The target is a Clostridium protein of the MmcQ/YjbR family, annotated as a putative DNA-binding protein. Its binding site is largely helical, with an exposed hydrophobic patch bordered by acidic and basic side chains.

Target sequence: MDLNEIKQYCHNKKGVSDKFPFDDETLTIKVGSRMFLLTNIRSSVLKISLKCEPLFSIDLRRDYKAVEPGYHLNKKHWNTVTVGEDVDDDKIKFLIDMSYDLAFKGLKKSEKLEILNDL

The binder is a 118-residue nanobody, starting from this sequence: QVQLVESGGGLVQAGGSLRLSCAASGFTFSLSYFAWFRRAPGKEREFVAAINASGSSTFYTDSVKGRFTISRDHAKNTVSLQMNSLRPEDTAVYYCATLLSYSIEFYWGQGTRVTVSA

Residues are numbered sequentially along each chain, not by an antibody scheme. The target's patch includes Leu55, Phe56, Phe94, Met98 and Leu102, and the nanobody meets it with both its framework and its CDR loops. All structures and binding outcomes here are predicted, not measured.

## Candidate 1

The first candidate is N52F+S57T+F106L. In CDR2, Asn52 and Ser57 only brush target Phe94 and Asp97, while Phe106 in CDR3 rests against target Glu53 and forms a backbone hydrogen bond to it. This is probably a far worse binder than the starting design. No reliable binding pose emerges, so the contacts cannot show which mutation is responsible.

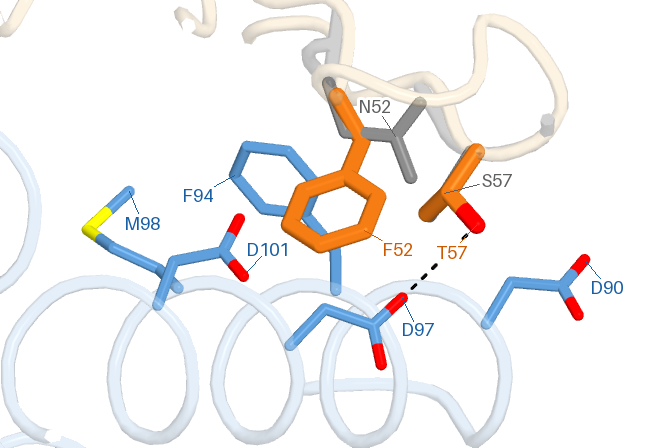
N52F+S57T near target Phe94 and Asp97, with old side chains gray, new ones orange and target residues blue. Only one of the repeated predictions is pictured each time, with dashes for its possible hydrogen bonds; only those that persist from model to model count as bonds in the text.

## Candidate 2

Y33E+F59L replaces two aromatic residues. Tyr33 in CDR1 lies against target Phe94, Met98 and Asp101, hydrogen bonding to Asp101 and nearby backbone. Phe59 in CDR2 sits among target Phe56, Leu60, Tyr64, Lys91, Phe94 and Leu95. Following these mutations, the nanobody is expected to bind far less tightly. It cannot be placed confidently, plausibly because a carboxylate now faces hydrophobic and acidic groups while leucine underfills the pocket.

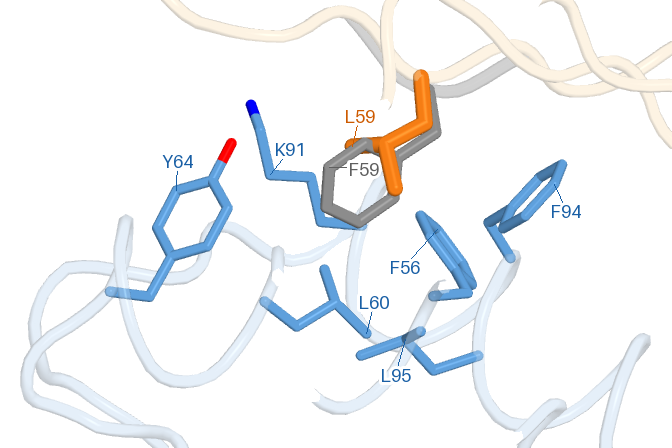
F59L among target Phe56, Tyr64, Phe94 and Leu95.

## Candidate 3

Y33N+S57T+E105N alters Tyr33 and Ser57 again, along with CDR3 Glu105, which touches target Pro54 and forms a salt bridge with target Lys76. After these mutations, the nanobody likely binds far more loosely. Its pose is uncertain, but a small polar side chain at position 33 may cover the hydrophobic patch poorly.

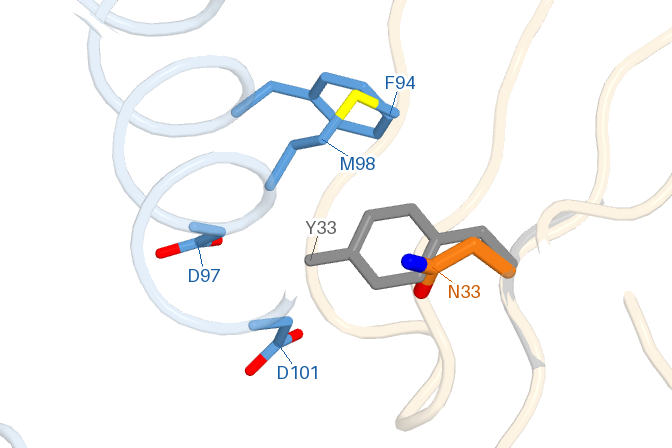
Y33N, laid onto the earlier design's pose, near target Phe94, Met98 and Asp101.

## Candidate 4

Y33L+L100E replaces the same tyrosine and CDR3 Leu100, whose backbone hydrogen bonds to target Lys105. For binding to the target, the pair is predicted to be neutral. Leu33 gives up the tyrosine's hydrogen bonds but still meets target Phe94 and Met98, and Glu100 keeps the backbone bond. Binder Ser57 gains a hydrogen bond to target Asp97, and binder Leu99 engages target Glu53 and Lys105, perhaps offsetting the losses. The starting design is retained.

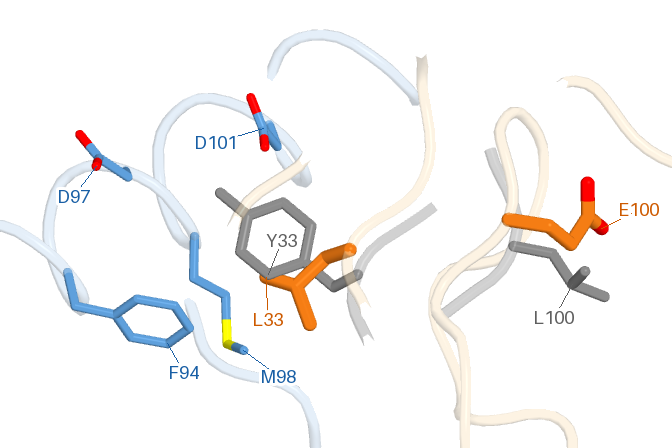
Y33L+L100E, with target Phe94, Asp97, Met98 and Asp101.

## Candidate 5

Y33L+S57T+S101G changes Tyr33 on the patch, Ser57 at its edge and CDR3 Ser101, which grazes target Lys105. In comparison to the starting design, this candidate shows a predicted gain in affinity and becomes the best design so far.

Leu33 contacts target Met98, while Thr57 lies against target Phe94 and hydrogen bonds to Asp97. Binder Asn52 and Leu99 gain contacts with target Phe94 and Glu53, respectively, although CDR3 loses backbone bonds to target Lys105. Closer seating of CDR2 may explain the gain, but no mutation is tested alone.

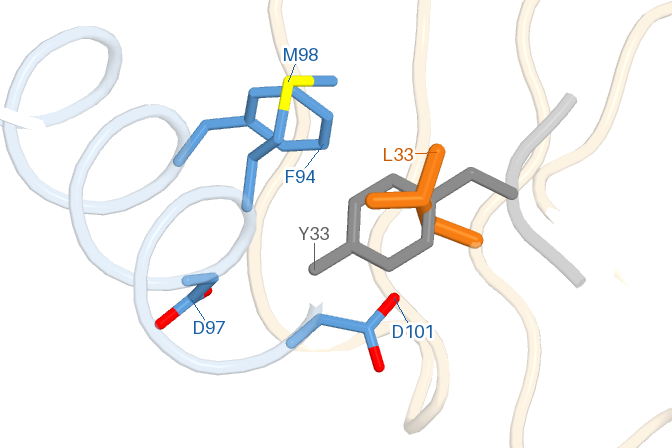
Y33L beside target Phe94, Met98 and Asp101.

## Candidate 6

T58K+G101D+Y102D changes three loosely engaged residues: Thr58 near target Asp90 and Phe94, Gly101 near target Lys105, and Tyr102 near target Lys105, Leu107 and Lys112. After these mutations, the binder is modelled to hold on more tightly than the best design so far, and all three are carried forward.

Binder Asp101 forms a salt bridge with target Lys112, and the backbone of Asp102 hydrogen bonds to that of target Lys105. Lys58 remains peripheral. An acidic CDR3 probably suits this lysine-bearing edge of the site.

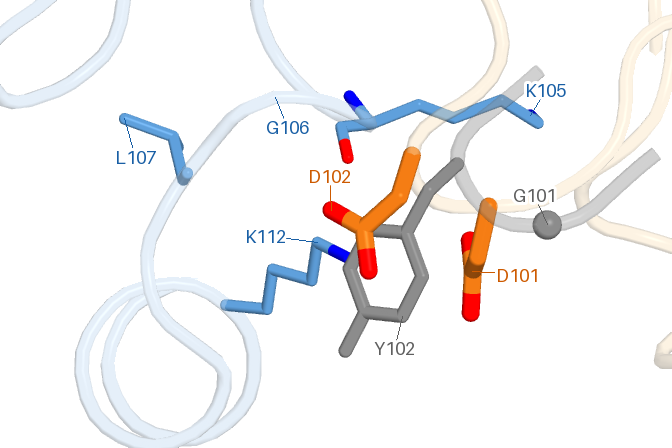
G101D+Y102D near target Lys105, Leu107 and Lys112.

## Candidate 7

I51F+S103I enlarges CDR2 Ile51 and CDR3 Ser103, which scarcely reach target Phe94 and Leu102, respectively. The result is probably a far worse binder. Both new side chains remain marginal, and binder Asp101 even gains a salt bridge with target Lys105, so the contacts do not explain the loss.

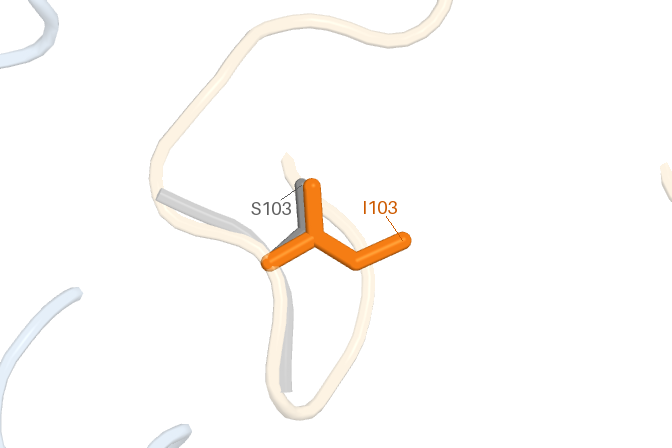
S103I, with no target residue close enough to be drawn.

## Candidate 8

L33P+E105G replaces Leu33, now against target Met98 and Asp101, and Glu105, the partner of target Lys76. Following these mutations, the nanobody is expected to bind far less tightly. No dependable complex is predicted. Proline restricts the backbone and lacks an amide hydrogen, so it may distort CDR1.

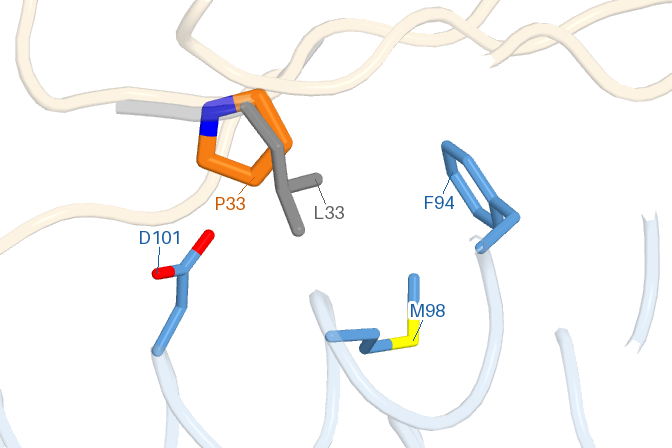
L33P beside target Phe94, Met98 and Asp101.

## Candidate 9

Next comes N52S+D102E+E105G. Asn52 touches target Phe94 and hydrogen bonds to Asp97, Asp102 makes the backbone bond to target Lys105, and Glu105 pairs with target Lys76. After these mutations, the nanobody likely binds far more loosely.

Ser52 touches target Asp97 without a hydrogen bond, and Gly105 has no salt bridge. Glu102 turns to target Arg34, Lys51 and Leu102, while framework Trp108 leaves target Leu55. The binder appears to shift, and its new salt bridges seemingly fail to compensate.

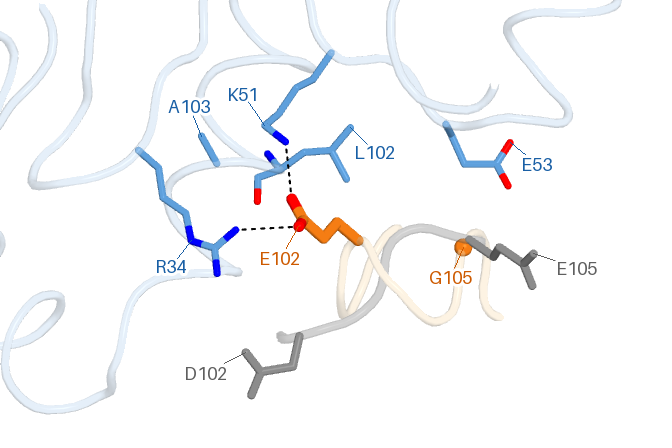
D102E+E105G near target Arg34, Lys51 and Glu53, with the old binder laid onto the new pose.

## Candidate 10

D101G+I104Y+E105G replaces the CDR3 partners of target Lys112 and Lys76, together with Ile104, which touches target His77. For binding, the combination is predicted to be detrimental. Tyr104 keeps the His77 contact, but both salt bridges disappear. Lost charge pairing and a more flexible loop are plausible causes.

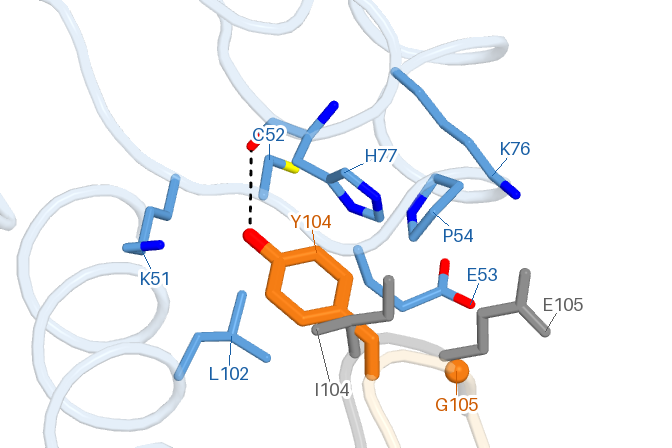
I104Y+E105G near target Pro54, Lys76 and His77.

## Candidate 11

F59Y+I104G+F106K changes Phe59 in its pocket, Ile104 against target His77 and Phe106 against target Glu53. In comparison to the best design so far, this candidate shows a large loss of predicted affinity. No convincing pose is found. Burying a hydroxyl and removing two hydrophobic CDR3 side chains could each contribute.

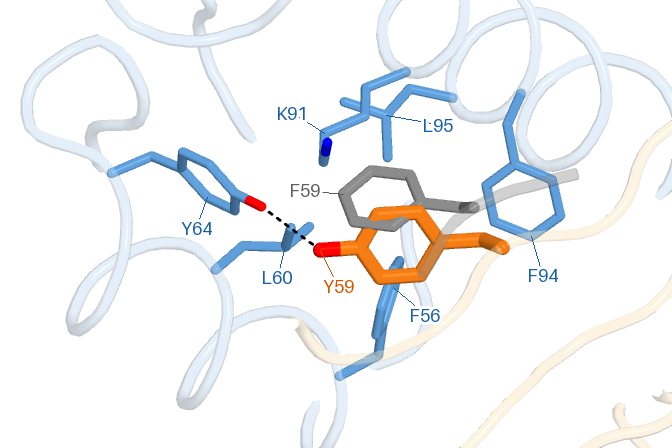
F59Y among target Phe56, Leu60, Tyr64 and Phe94.

## Candidate 12

I51M+F59V+E105I alters Ile51 at the fringe of target Phe94, the pocket residue Phe59, and Glu105 beside target Pro54 and Lys76. After these mutations, the binder is modelled to hold on more loosely. Val59 reaches only target Asp90, Lys91 and Phe94, and Ile105 touches target Pro54 without a salt bridge. Met51 stays marginal. Valine is probably too short to fill the pocket.

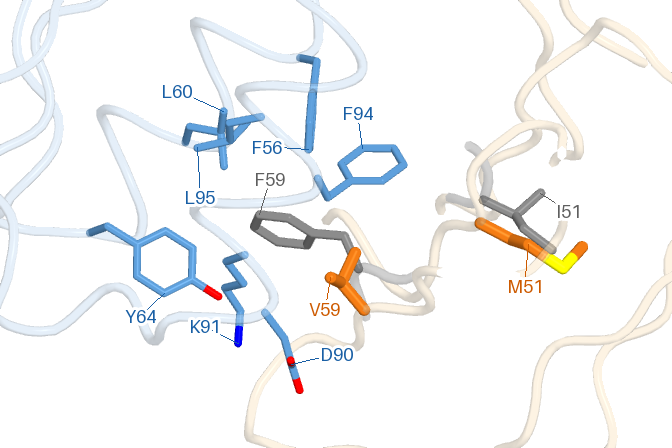
I51M+F59V, with target Phe56, Asp90, Lys91 and Phe94.

## Candidate 13

K58T+E105G changes Lys58, which skims target Asp90 and Phe94, and removes the side chain paired with target Lys76. This is probably a neutral change, and it is not carried forward. Thr58 and Gly105 make only glancing contacts. Unless the two effects cancel, the Lys76 salt bridge is dispensable, which suggests that the other mutations account for the losses in candidates 8 to 10. Exposed ion pairs often add little because water solvates the separated charges well.

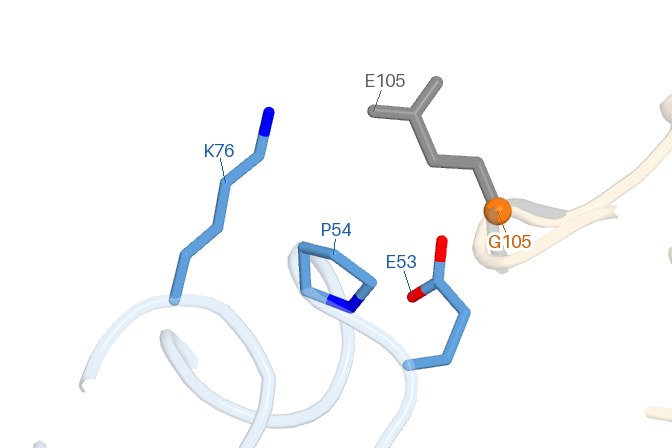
E105G beside target Glu53, Pro54 and Lys76.

## Candidate 14

T57S+L99V trims Thr57, which contacts target Phe94 and Asp97, and CDR3 Leu99, which lies against target Glu53 and Leu102. Following these mutations, the nanobody is expected to bind more tightly, and it becomes the best design so far.

Ser57 preserves the threonine's packing and hydrogen bond, and Val99 still meets target Leu102. The new contacts arise in CDR1, where Leu31 reaches target Phe104, Ser32 hydrogen bonds to target Lys105 and Leu33 touches target Leu102. The smaller side chains may let this loop settle closer.

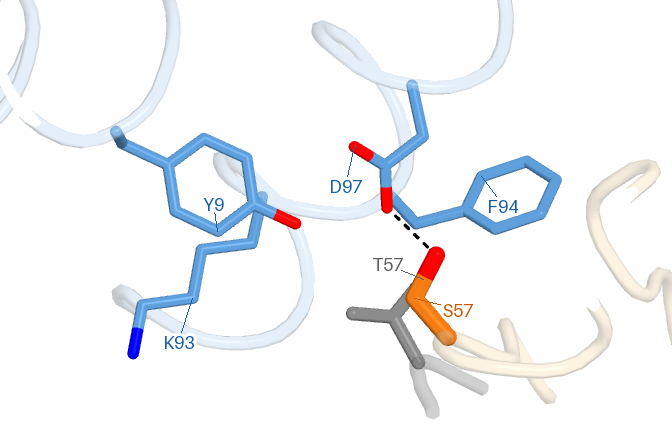
T57S near target Lys93, Phe94 and Asp97.

## Candidate 15

N52W+K58M+D101Y replaces Asn52, hydrogen bonded to target Asp97, the peripheral Lys58, and binder Asp101, now paired with both target Lys105 and Lys112. After these mutations, the nanobody likely binds far more loosely.

Trp52 spreads across target Phe94, Asp97, Met98 and Asp101, but Tyr101 merely rests on target Lys105, and CDR1 loses contacts with target Leu102, Lys105 and Leu116. The added bulk may displace that loop, compounding the loss of the salt bridges.

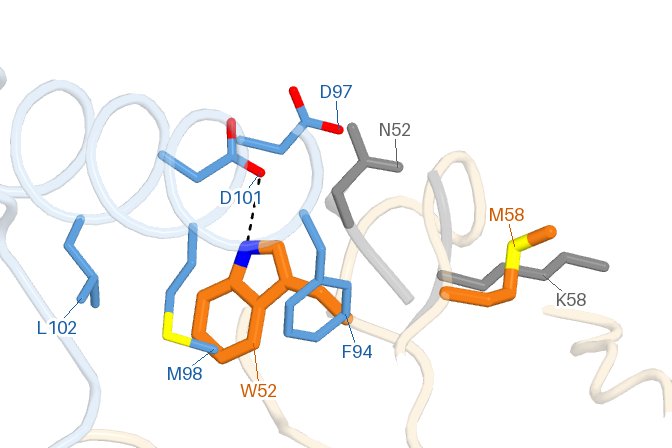
N52W+K58M, with target Phe94, Asp97, Met98 and Asp101.

## Candidate 16

S57V+D102W changes Ser57, hydrogen bonded to target Asp97, and Asp102, whose backbone bonds to target Lys105. For binding, this pair is predicted to be detrimental. Val57 touches target Lys93 and Phe94 but has no hydroxyl to offer, and Trp102 finds no stable contact. Losing both hydrogen bonds probably matters, as may the withdrawal of CDR1 from target Phe104, Lys105 and Leu116.

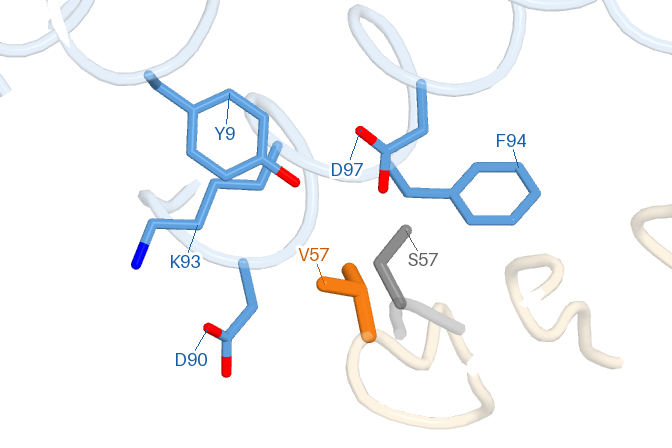
S57V near target Lys93, Phe94 and Asp97.

## Candidate 17

A53H+F59M+D101Q alters CDR2 Ala53, whose backbone hydrogen bonds to target Asp101, the pocket residue Phe59, and the CDR3 aspartate paired with target Lys105 and Lys112. In comparison to the best design so far, this candidate shows a loss of computed affinity.

His53 makes no lasting contact, Met59 retains only target Phe56, Lys91 and Phe94, and Gln101 cannot form salt bridges. CDR1 again loses contacts. Poorer pocket filling and lost charge pairing probably both contribute.

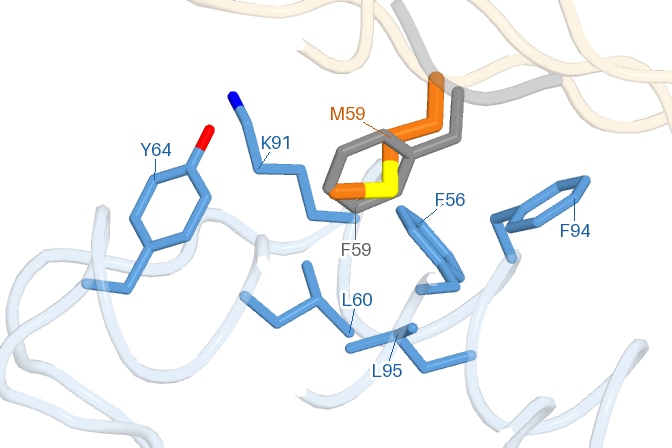
F59M among target Phe56, Leu60, Tyr64 and Phe94.

## The resulting design

The best design overall is candidate 14, which is predicted to bind far better than the start and has a confidently modelled interface. It carries Y33L+T58K+L99V+S101D+Y102D, with position 57 back at serine.

Final sequence: QVQLVESGGGLVQAGGSLRLSCAASGFTFSLSLFAWFRRAPGKEREFVAAINASGSSKFYTDSVKGRFTISRDHAKNTVSLQMNSLRPEDTAVYYCATVLDDSIEFYWGQGTRVTVSA

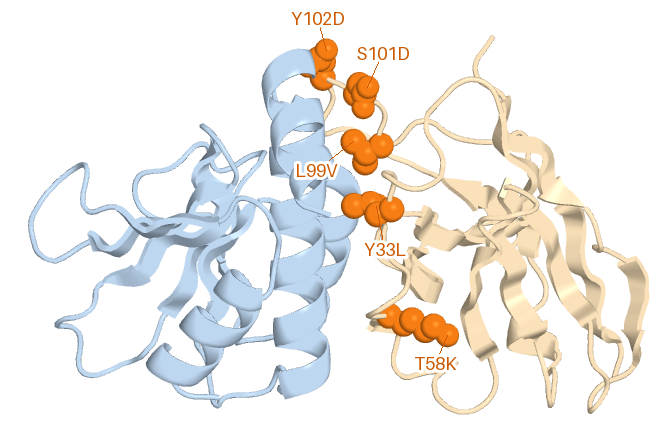
The final complex, with the target pale blue, the binder pale orange and side chains that differ from the start as orange spheres.

The predictions favor a hydrophobic center with polar partners around it. Binder Phe59 fills the pocket lined by target Phe56, Tyr64 and Phe94, and every candidate replacing it fares worse, though always alongside other mutations. Framework Phe37, Phe47 and Trp108 cover target Leu55 and Phe56, while CDR3 Ile104 and Phe106 lie against target His77 and Glu53. Modest aliphatic side chains, leucine at binder position 33 and valine at 99, suit the surface around target Met98 and Leu102.

At the rim, the predictions favor asparagine at binder position 52 and a small hydroxyl side chain at 57 for target Asp97. They also favor aspartates at 101 and 102, the first pairing with target Lys105 and Lys112 and the second bonding through its backbone. Binder positions 58 and 105 appear more tolerant. Judging from mutations made in combination, the changes to avoid are glutamate, asparagine or proline at 33, a smaller side chain at 59, loss of the charge at 101, and added bulk at 51 to 53, 102 or 103.